Q: The target is a lysozyme inhibitor LprI-like N-terminal domain-containing protein from a Gemmatimonadota bacterium.

Target sequence: MVRHVLVTLLLLPSGVTAQEAPSRACADAKTTVDMERCASRVLAEAKSNLSKYLHEARRVTTNRALLDSAQAAWERYRDLTCRAAGRQHVDILNCLSALTRRRVRELYDHYLTGTKTGVPPPNE

Starting nanobody: QVQLQESGGGLVQAGGSLRLSCVASGRTSGLGEMVWFRQAPGKERKFVAAIDDDDTYYAESVKGRFTISRDNAKNTVHLQMNSLKPEDTAVYYCHSVDEETPEEYWGKGTQVTVSS

A model of the two together, with the target as the first chain:
Amino acid sequence: MVRHVLVTLLLLPSGVTAQEAPSRACADAKTTVDMERCASRVLAEAKSNLSKYLHEARRVTTNRALLDSAQAAWERYRDLTCRAAGRQHVDILNCLSALTRRRVRELYDHYLTGTKTGVPPPNE
Amino acid sequence: QVQLQESGGGLVQAGGSLRLSCVASGRTSGLGEMVWFRQAPGKERKFVAAIDDDDTYYAESVKGRFTISRDNAKNTVHLQMNSLKPEDTAVYYCHSVDEETPEEYWGKGTQVTVSS
């Protein structure tokens, strides 16, 4: 029953879209400038979320210095990775957004899961 | 509310240089990436360069000739344009999105004309 669905999911969409493809929120952008504007908006939202979840993680960690060092290292990783990811500015923005959303999920999973913080899981 | 104002455009011969400025005023603390776009007559607006914190990005057609920089004390972003070509002729626009609200901002544009 699920064989063909799994093959379709693995071969067509999942291998490439998260790192270099435009966000689904930008699927309706038709001009180059609209793609750039939308990608900039998506990145701004991802950065705002990161700031909020990092703030909450800093409040609960027993070792802020370690968290801050890990975050600085992650920022260098993100910037280097995405500078290599594409030739167009929009490709770089999409890469930055994807990695930033992934980092928000990592911060949530490592620091904020459970009922004691009350922080909701991040949106996909 | 944020306002963006471009300046520094003008007429220059091929091979020459111009320096554009984009001054931000108002509640600028929430601004994200600062971006230069340009629009040649009859063409769509296209990306030129961007700066986000210390990270800079360039369209392939301007790499090595254009340099984007920021003066945070003056809330100003500069675009140094060297080795100008007639193909660089356009209205140059400054753009940013707000990281805290749904707002985005455009300047009115500054004309750059490069003659042969």
């Amino acid at each position: 029953m699920v064989r063909h669905v799994l093959v379709t999911l693995l071969l067509l969409p999942s291998g490439v879209t998260a790192q270099e493809a435009p966000s689904r929120a930008c699927a309706d952008a038709k001009t180059t400038v609209d793609m750039e504007r939308c990608a900039s908006r998506v990145l701004a939202e991802a950065k705002s979320n990161l700031s909020k979840y990092l703030h909450e993680a800093r409040r609960v960690t027993t070792n802020r210095a370690l968290l801050d060092s890990a975050q600085a290292a992650w920022e260098r990783y993100r910037d280097l990775t995405c500078r290599a990811a594409g030739r167009q500015h929009v490709d770089i923005l999409n890469c930055l957004s994807a990695l930033t959303r992934r980092r928000v999920r990592e911060l949530y999973d490592h620091y904020l899961t459970g009922t004691k913080t009350g922080v909701p899981p991040p949106n996909e | 509310q944020v306002q963006l104002q471009e300046s520094g455009g003008g007429l220059v011969q091929a091979g020459g240089s111009l320096r554009l400025s984009c001054v931000a005023s108002g509640r600028t603390s929430g601004l994200g990436e600062m971006v230069w776009f340009r629009q040649a007559p009859g063409k769509e607006r296209k990306f030129v360069a961007a700066i986000d914190d210390d990270d800079t990005y360039y369209a392939e057609s301007v790499k090595g000739r254009f340099t984007i920089s920021r003066d945070n004390a003056k809330n100003t972003v500069h675009l140094q344009m060297n080795s100008l070509k007639p193909e660089d002729t356009a209205v140059y626009y400054c753009h940013s999105v707000d990281e805290e609200t749904p707002e985005e901002y455009w300047g009115k544009g500054t004309q750059v004309t490069v003659s042969s």

How does this design sit?

A: Every structure and outcome here is predicted rather than measured. Numbering runs sequentially along each chain.

The nanobody lies against a mostly helical surface. Its framework residues F37, R45 and W106 surround target V33, while its F47, A50 and Y57 meet the target's loop residue H89. Binder D52 and E99 form salt bridges with target K47, and binder E104 with target R37. This design is our template until a variant beats it.

Q: Is it correct to say that the V97T, E104D variant outperforms the template?

A: No, it is predicted to underperform badly. In the template's CDR3, V97 rests against target S40 and E104 pairs with target R37. Threonine adds polarity and aspartate shortens the acid, but the variant has no reliable placement to show which matters.

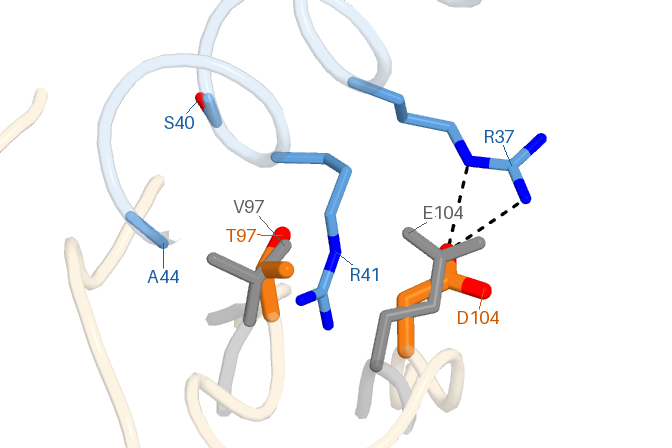
V97T and E104D near target R37, S40 and R41, with old side chains gray, new ones orange and target residues blue. Here and below, any dashes link polar atoms that lie close in one sampled model; the description keeps to bonds found in a majority of the models.

Q: Would E33G with E104D make a stronger or weaker candidate?

A: Weaker, the prediction suggests, and its position is uncertain. Glycine removes the CDR1 side chain that hydrogen-bonds to target H89, a plausible cost that cannot be separated from the CDR3 replacement.

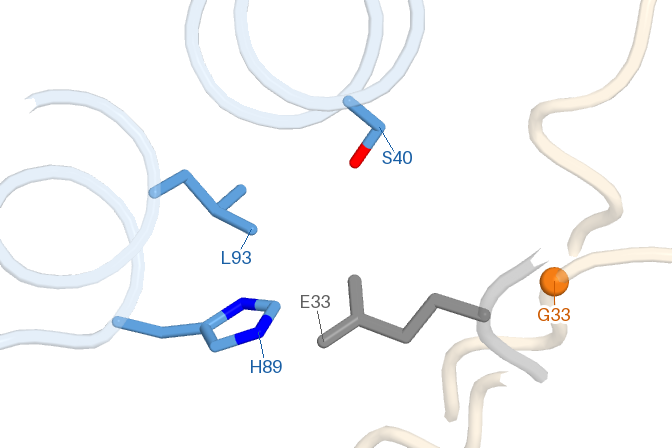
E33G beside target S40, H89 and L93.

Q: Do D52E, D55Y and Y57L give better affinity?

A: Yes, better predicted affinity, so these CDR2 replacements enter the template. The longer E52 keeps the salt bridge to target K47 and also reaches R83. Binder D55 sat near the like-charged target D79; tyrosine instead lies against D79 and R83 and hydrogen-bonds to target R76. L57 preserves the packing against target H89 and I92.

Some backbone hydrogen bonds to target R41 and R83 disappear. Better charge matching probably outweighs that, though no single replacement can take the credit.

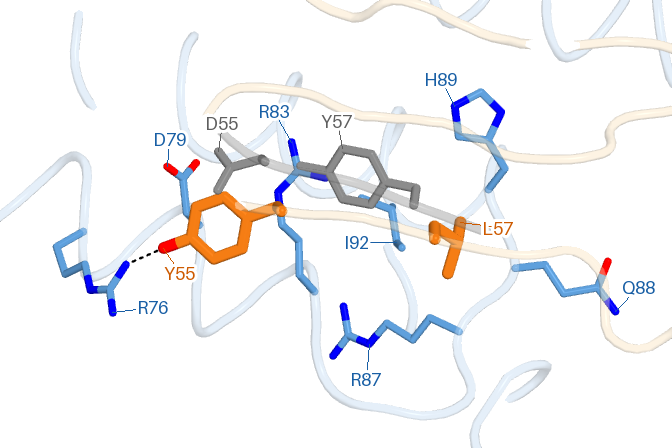
Y57L and D55Y among target R76, D79, R83, H89 and I92.

Q: Do V35E and Y55W improve complementarity at the interface?

A: No, modelled binding worsens. In CDR1, E35 keeps valine's contact with target H89 and adds hydrogen bonds to it and to S40. W55 loses the bond to target R76 but touches L80 as well as D79 and R83. Partly burying a charge at binder position 35 may cost more than the new bonds repay.

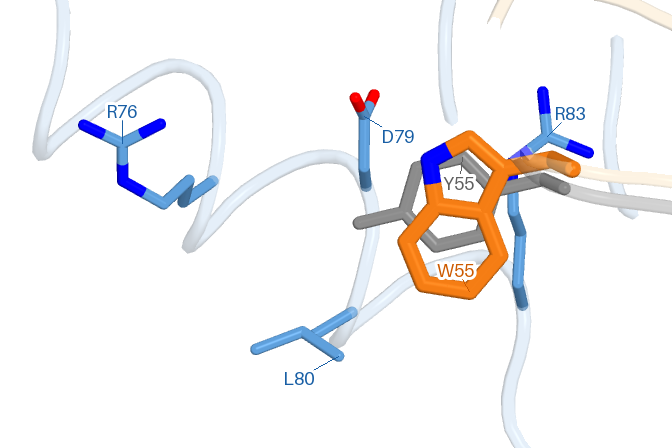
Y55W beside target R76, D79, L80 and R83.

Q: How would you characterise the effect of E52D with E104G?

A: Strongly unfavourable in the prediction, with no dependable pose. Glycine cannot form the salt bridge to target R37, and the shorter D52 may no longer span target K47 and R83.

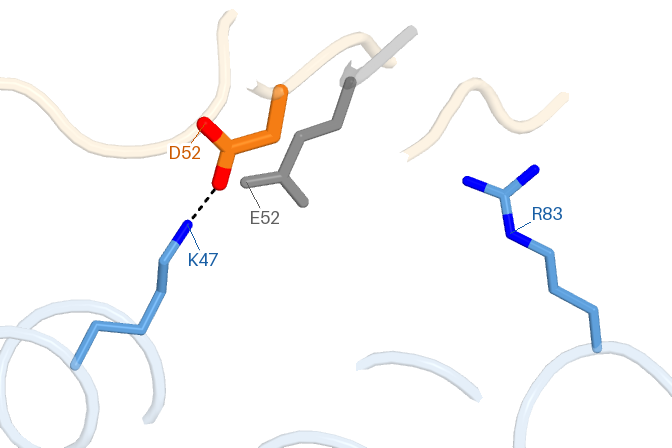
E52D with target K47 and R83.

Q: Does the D54F, E104Q variant outperform the template?

A: No, it is computed to fall far behind, and cannot be placed reliably. D54 in CDR2 only grazes target R76, whereas E104 pairs with target R37. Neutralising that acid is a likely cost, though the bulky phenylalanine may contribute.

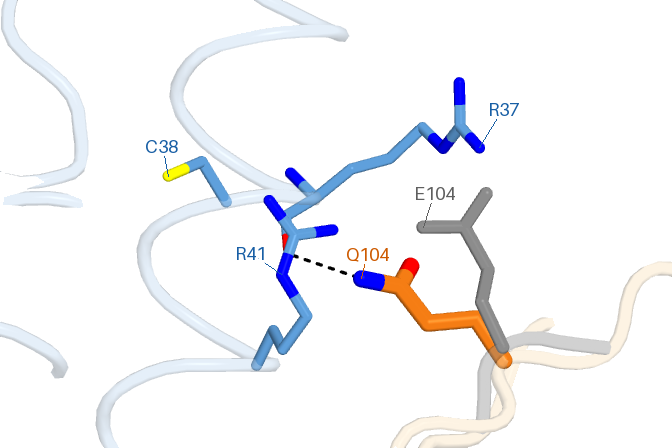
E104Q near target R37, C38 and R41.

Q: Would E52H with Y55N be stronger or weaker?

A: Much weaker, by prediction. Histidine lacks the negative charge that suits target K47 and R83, and asparagine lacks the ring that covers target D79 and R83. That reasoning comes from the template, since the variant's own position is unresolved.

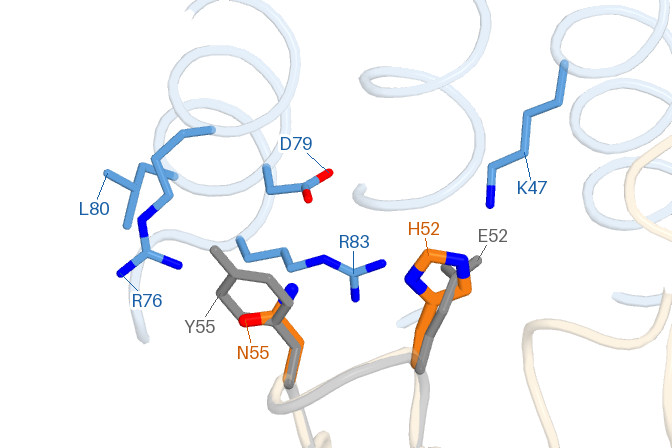
Y55N and E52H laid onto the template's pose, near target K47, D79 and R83.

Q: Do V97K and P102G give better affinity?

A: No, far poorer expected affinity, without a trustworthy pose. In CDR3, V97 nestles against target S40, R41 and A44, and P102 against A44 and E45. Lysine would bring positive charge near R41, while glycine may loosen the binder's loop.

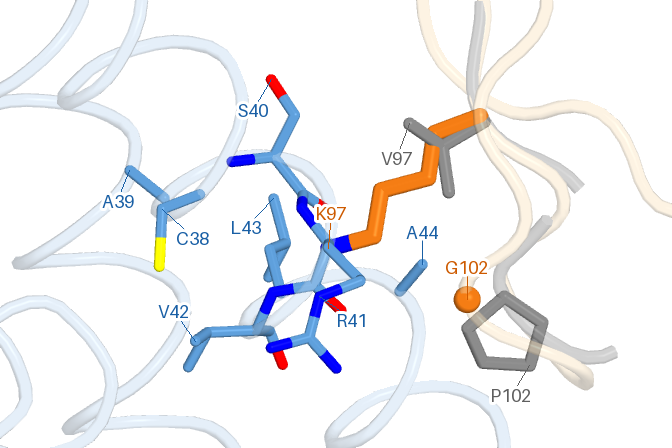
V97K and P102G overlaid on the template's pose, beside target S40, R41 and A44.

Q: Do Y55D, E99R and E104D improve complementarity?

A: No, predicted binding worsens sharply, and no clear arrangement emerges. Y55D returns an acid to the vicinity of target D79, and E99R reverses the CDR3 charge paired with target K47. Either could cause repulsion; the share of E104D is unknown.

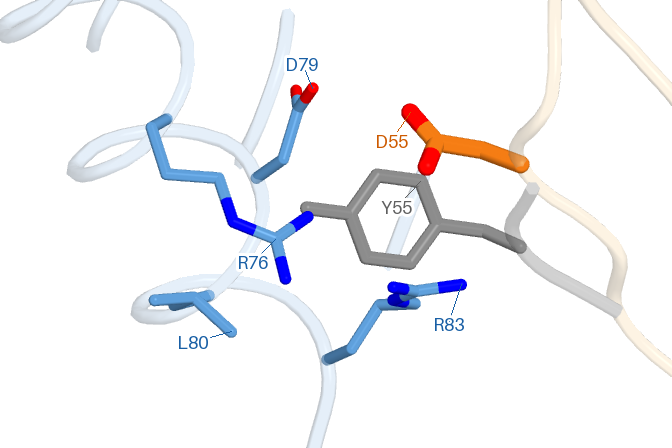
Y55D near target R76, D79 and R83.

Q: What is the effect of D54T with L57R?

A: Very unfavourable for modelled binding, with the placement left in doubt. Binder D54 has little contact to lose, but L57 sits against target H89 and I92. Arginine may suit that partly hydrophobic patch poorly, especially with target R83 nearby.

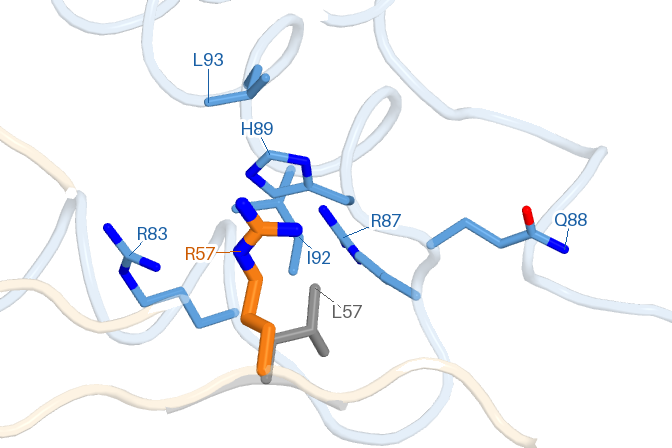
L57R laid onto the template's pose, among target R83, R87, H89 and I92.

Q: Is it fair to say that E33M, Y55F and P102K together outperform the template?

A: No, they are predicted to do far worse. Methionine gives up the hydrogen bond to target H89, phenylalanine lacks the hydroxyl for bonding to target R76, and lysine replaces a compact proline against target A44 and E45. Without a credible pose, these remain possible causes.

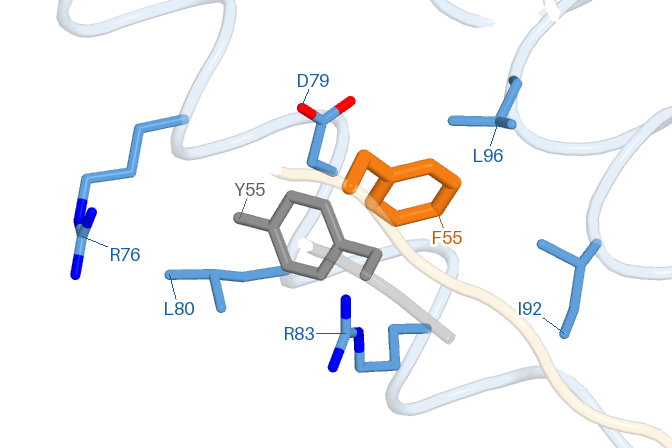
Y55F with target R76, D79, L80 and R83.

Q: Would Y55D, L57Y and P102A make a stronger or weaker candidate?

A: Much weaker, it seems from the prediction. D55 gains a salt bridge and Y57 a hydrogen bond with target R83, but D55 again lies close to target D79. A102 touches target R41 and E45, and both it and binder V97 lose contact with A44. Repulsion and lost packing may outweigh the new bonds.

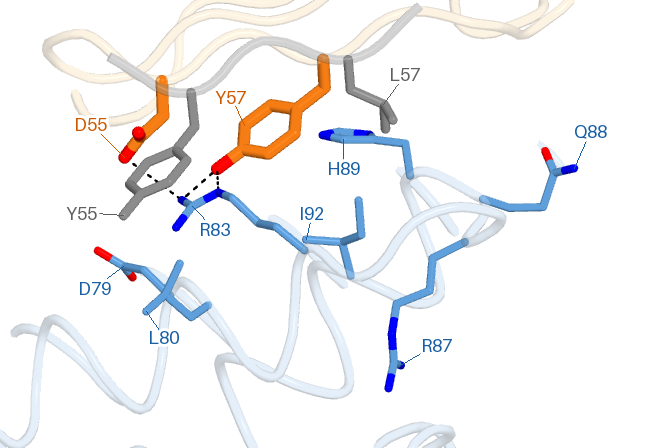
L57Y and Y55D among target D79, R83, H89 and I92.

Q: Do V97I and E104Y give better affinity?

A: No, computed affinity is far poorer, and the pose is unreliable. Tyrosine removes the charge facing target R37, while isoleucine may crowd the spot where valine meets the target helix.

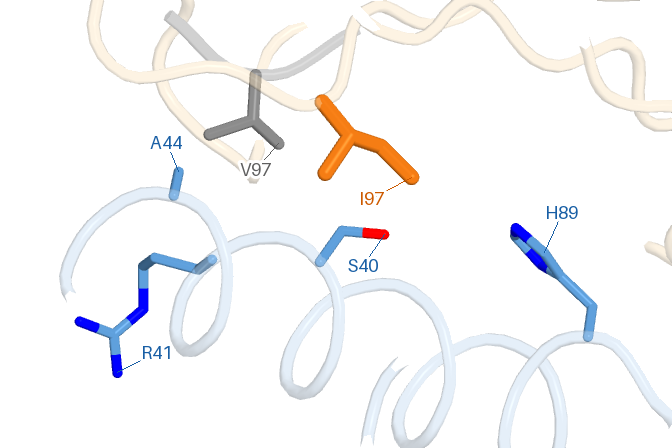
V97I overlaid on the template's pose, near target S40, R41 and A44.

Q: Do V35L and H95D improve the fit?

A: No, modelled binding worsens greatly. L35 still touches target H89. In CDR3, H95 only brushes target R37 and S40, and aspartate gains a salt bridge to R37. However, binder V97 and E99 lose packing against target A44, and E99 against K47. CDR3 may shift unfavourably, but with new hydrogen bonds elsewhere, the contacts do not fully explain the drop.

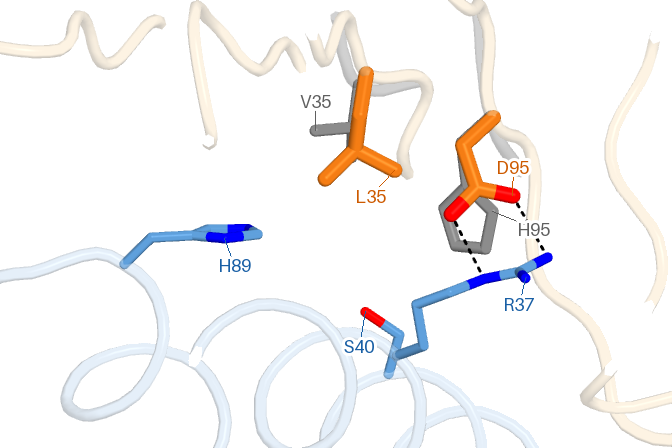
H95D and V35L beside target R37, S40 and H89.

Q: How would you characterise P102I with E104D?

A: Favourable: predicted binding improves, and both join the template. I102 keeps proline's contacts with target A44 and E45 and adds R41, while D104 retains the salt bridge to target R37. Elsewhere, binder W106 gains contact with target V33, while Y55 loses its bond to target R76 and F47 its contact with target E36.

Fuller packing along the helix may explain the gain. The shorter acid is evidently acceptable here, so its earlier poor showings may reflect the accompanying replacements.

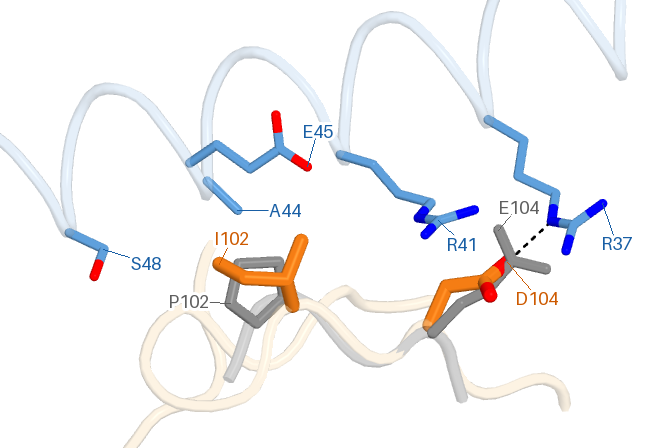
P102I and E104D along target R37, R41, A44 and E45.

Q: Does the Y55W, H95Y variant outperform the template?

A: Yes, it is predicted to, and both are kept. W55 covers target D79 and R83 as tyrosine did, and adds a hydrogen bond to D79. Y95 settles against target R37 and S40, which histidine hardly reached. Y55W did worse alongside V35E, which casts suspicion on that glutamate, although the templates differ too.

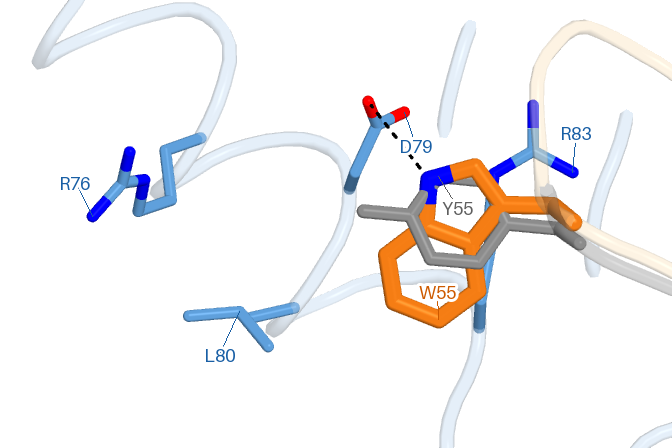
Y55W next to target R76, D79, L80 and R83.

Q: Which design comes out best overall?

A: The one carrying D52E, D55W, Y57L, H95Y, P102I and E104D. It is predicted to bind far better than the start, with a confidently modelled interface.

Its sequence: QVQLQESGGGLVQAGGSLRLSCVASGRTSGLGEMVWFRQAPGKERKFVAAIEDDWTLYAESVKGRFTISRDNAKNTVHLQMNSLKPEDTAVYYCYSVDEETIEDYWGKGTQVTVSS

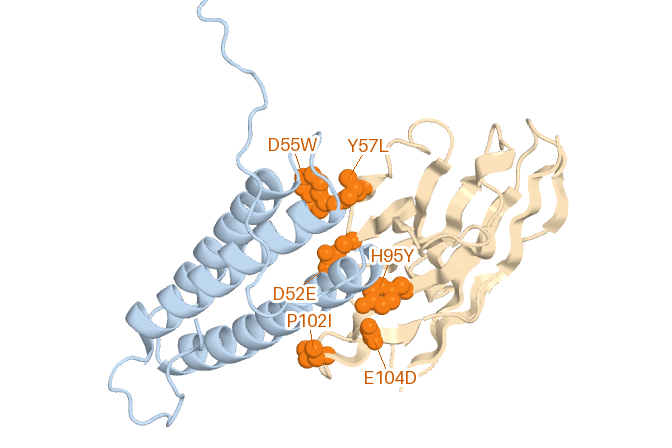
The final complex, with the target pale blue, the binder pale orange and side chains that differ from the start as orange spheres.

Q: What does this target want from a binder?

A: The predictions favour acids facing its basic residues: binder E52 between target K47 and R83, E99 at K47, and D104 at R37 and R41. They also favour aromatic rings at binder position 55, over target D79 and R83, and at 95, against target R37 and S40.

Aliphatic side chains supply further packing, with binder V97 and I102 around target A44, and binder V35 and L57 at target H89, where binder E33 also hydrogen-bonds. Framework F37, R45 and W106 cover target V33.

Variants fare worse in the predictions when they remove the acid at binder position 33, 52, 99 or 104, put an acid at 55, or introduce charge at 35, 57, 95, 97 or 102. Since the replacements all come in groups, these preferences are inferred from combinations.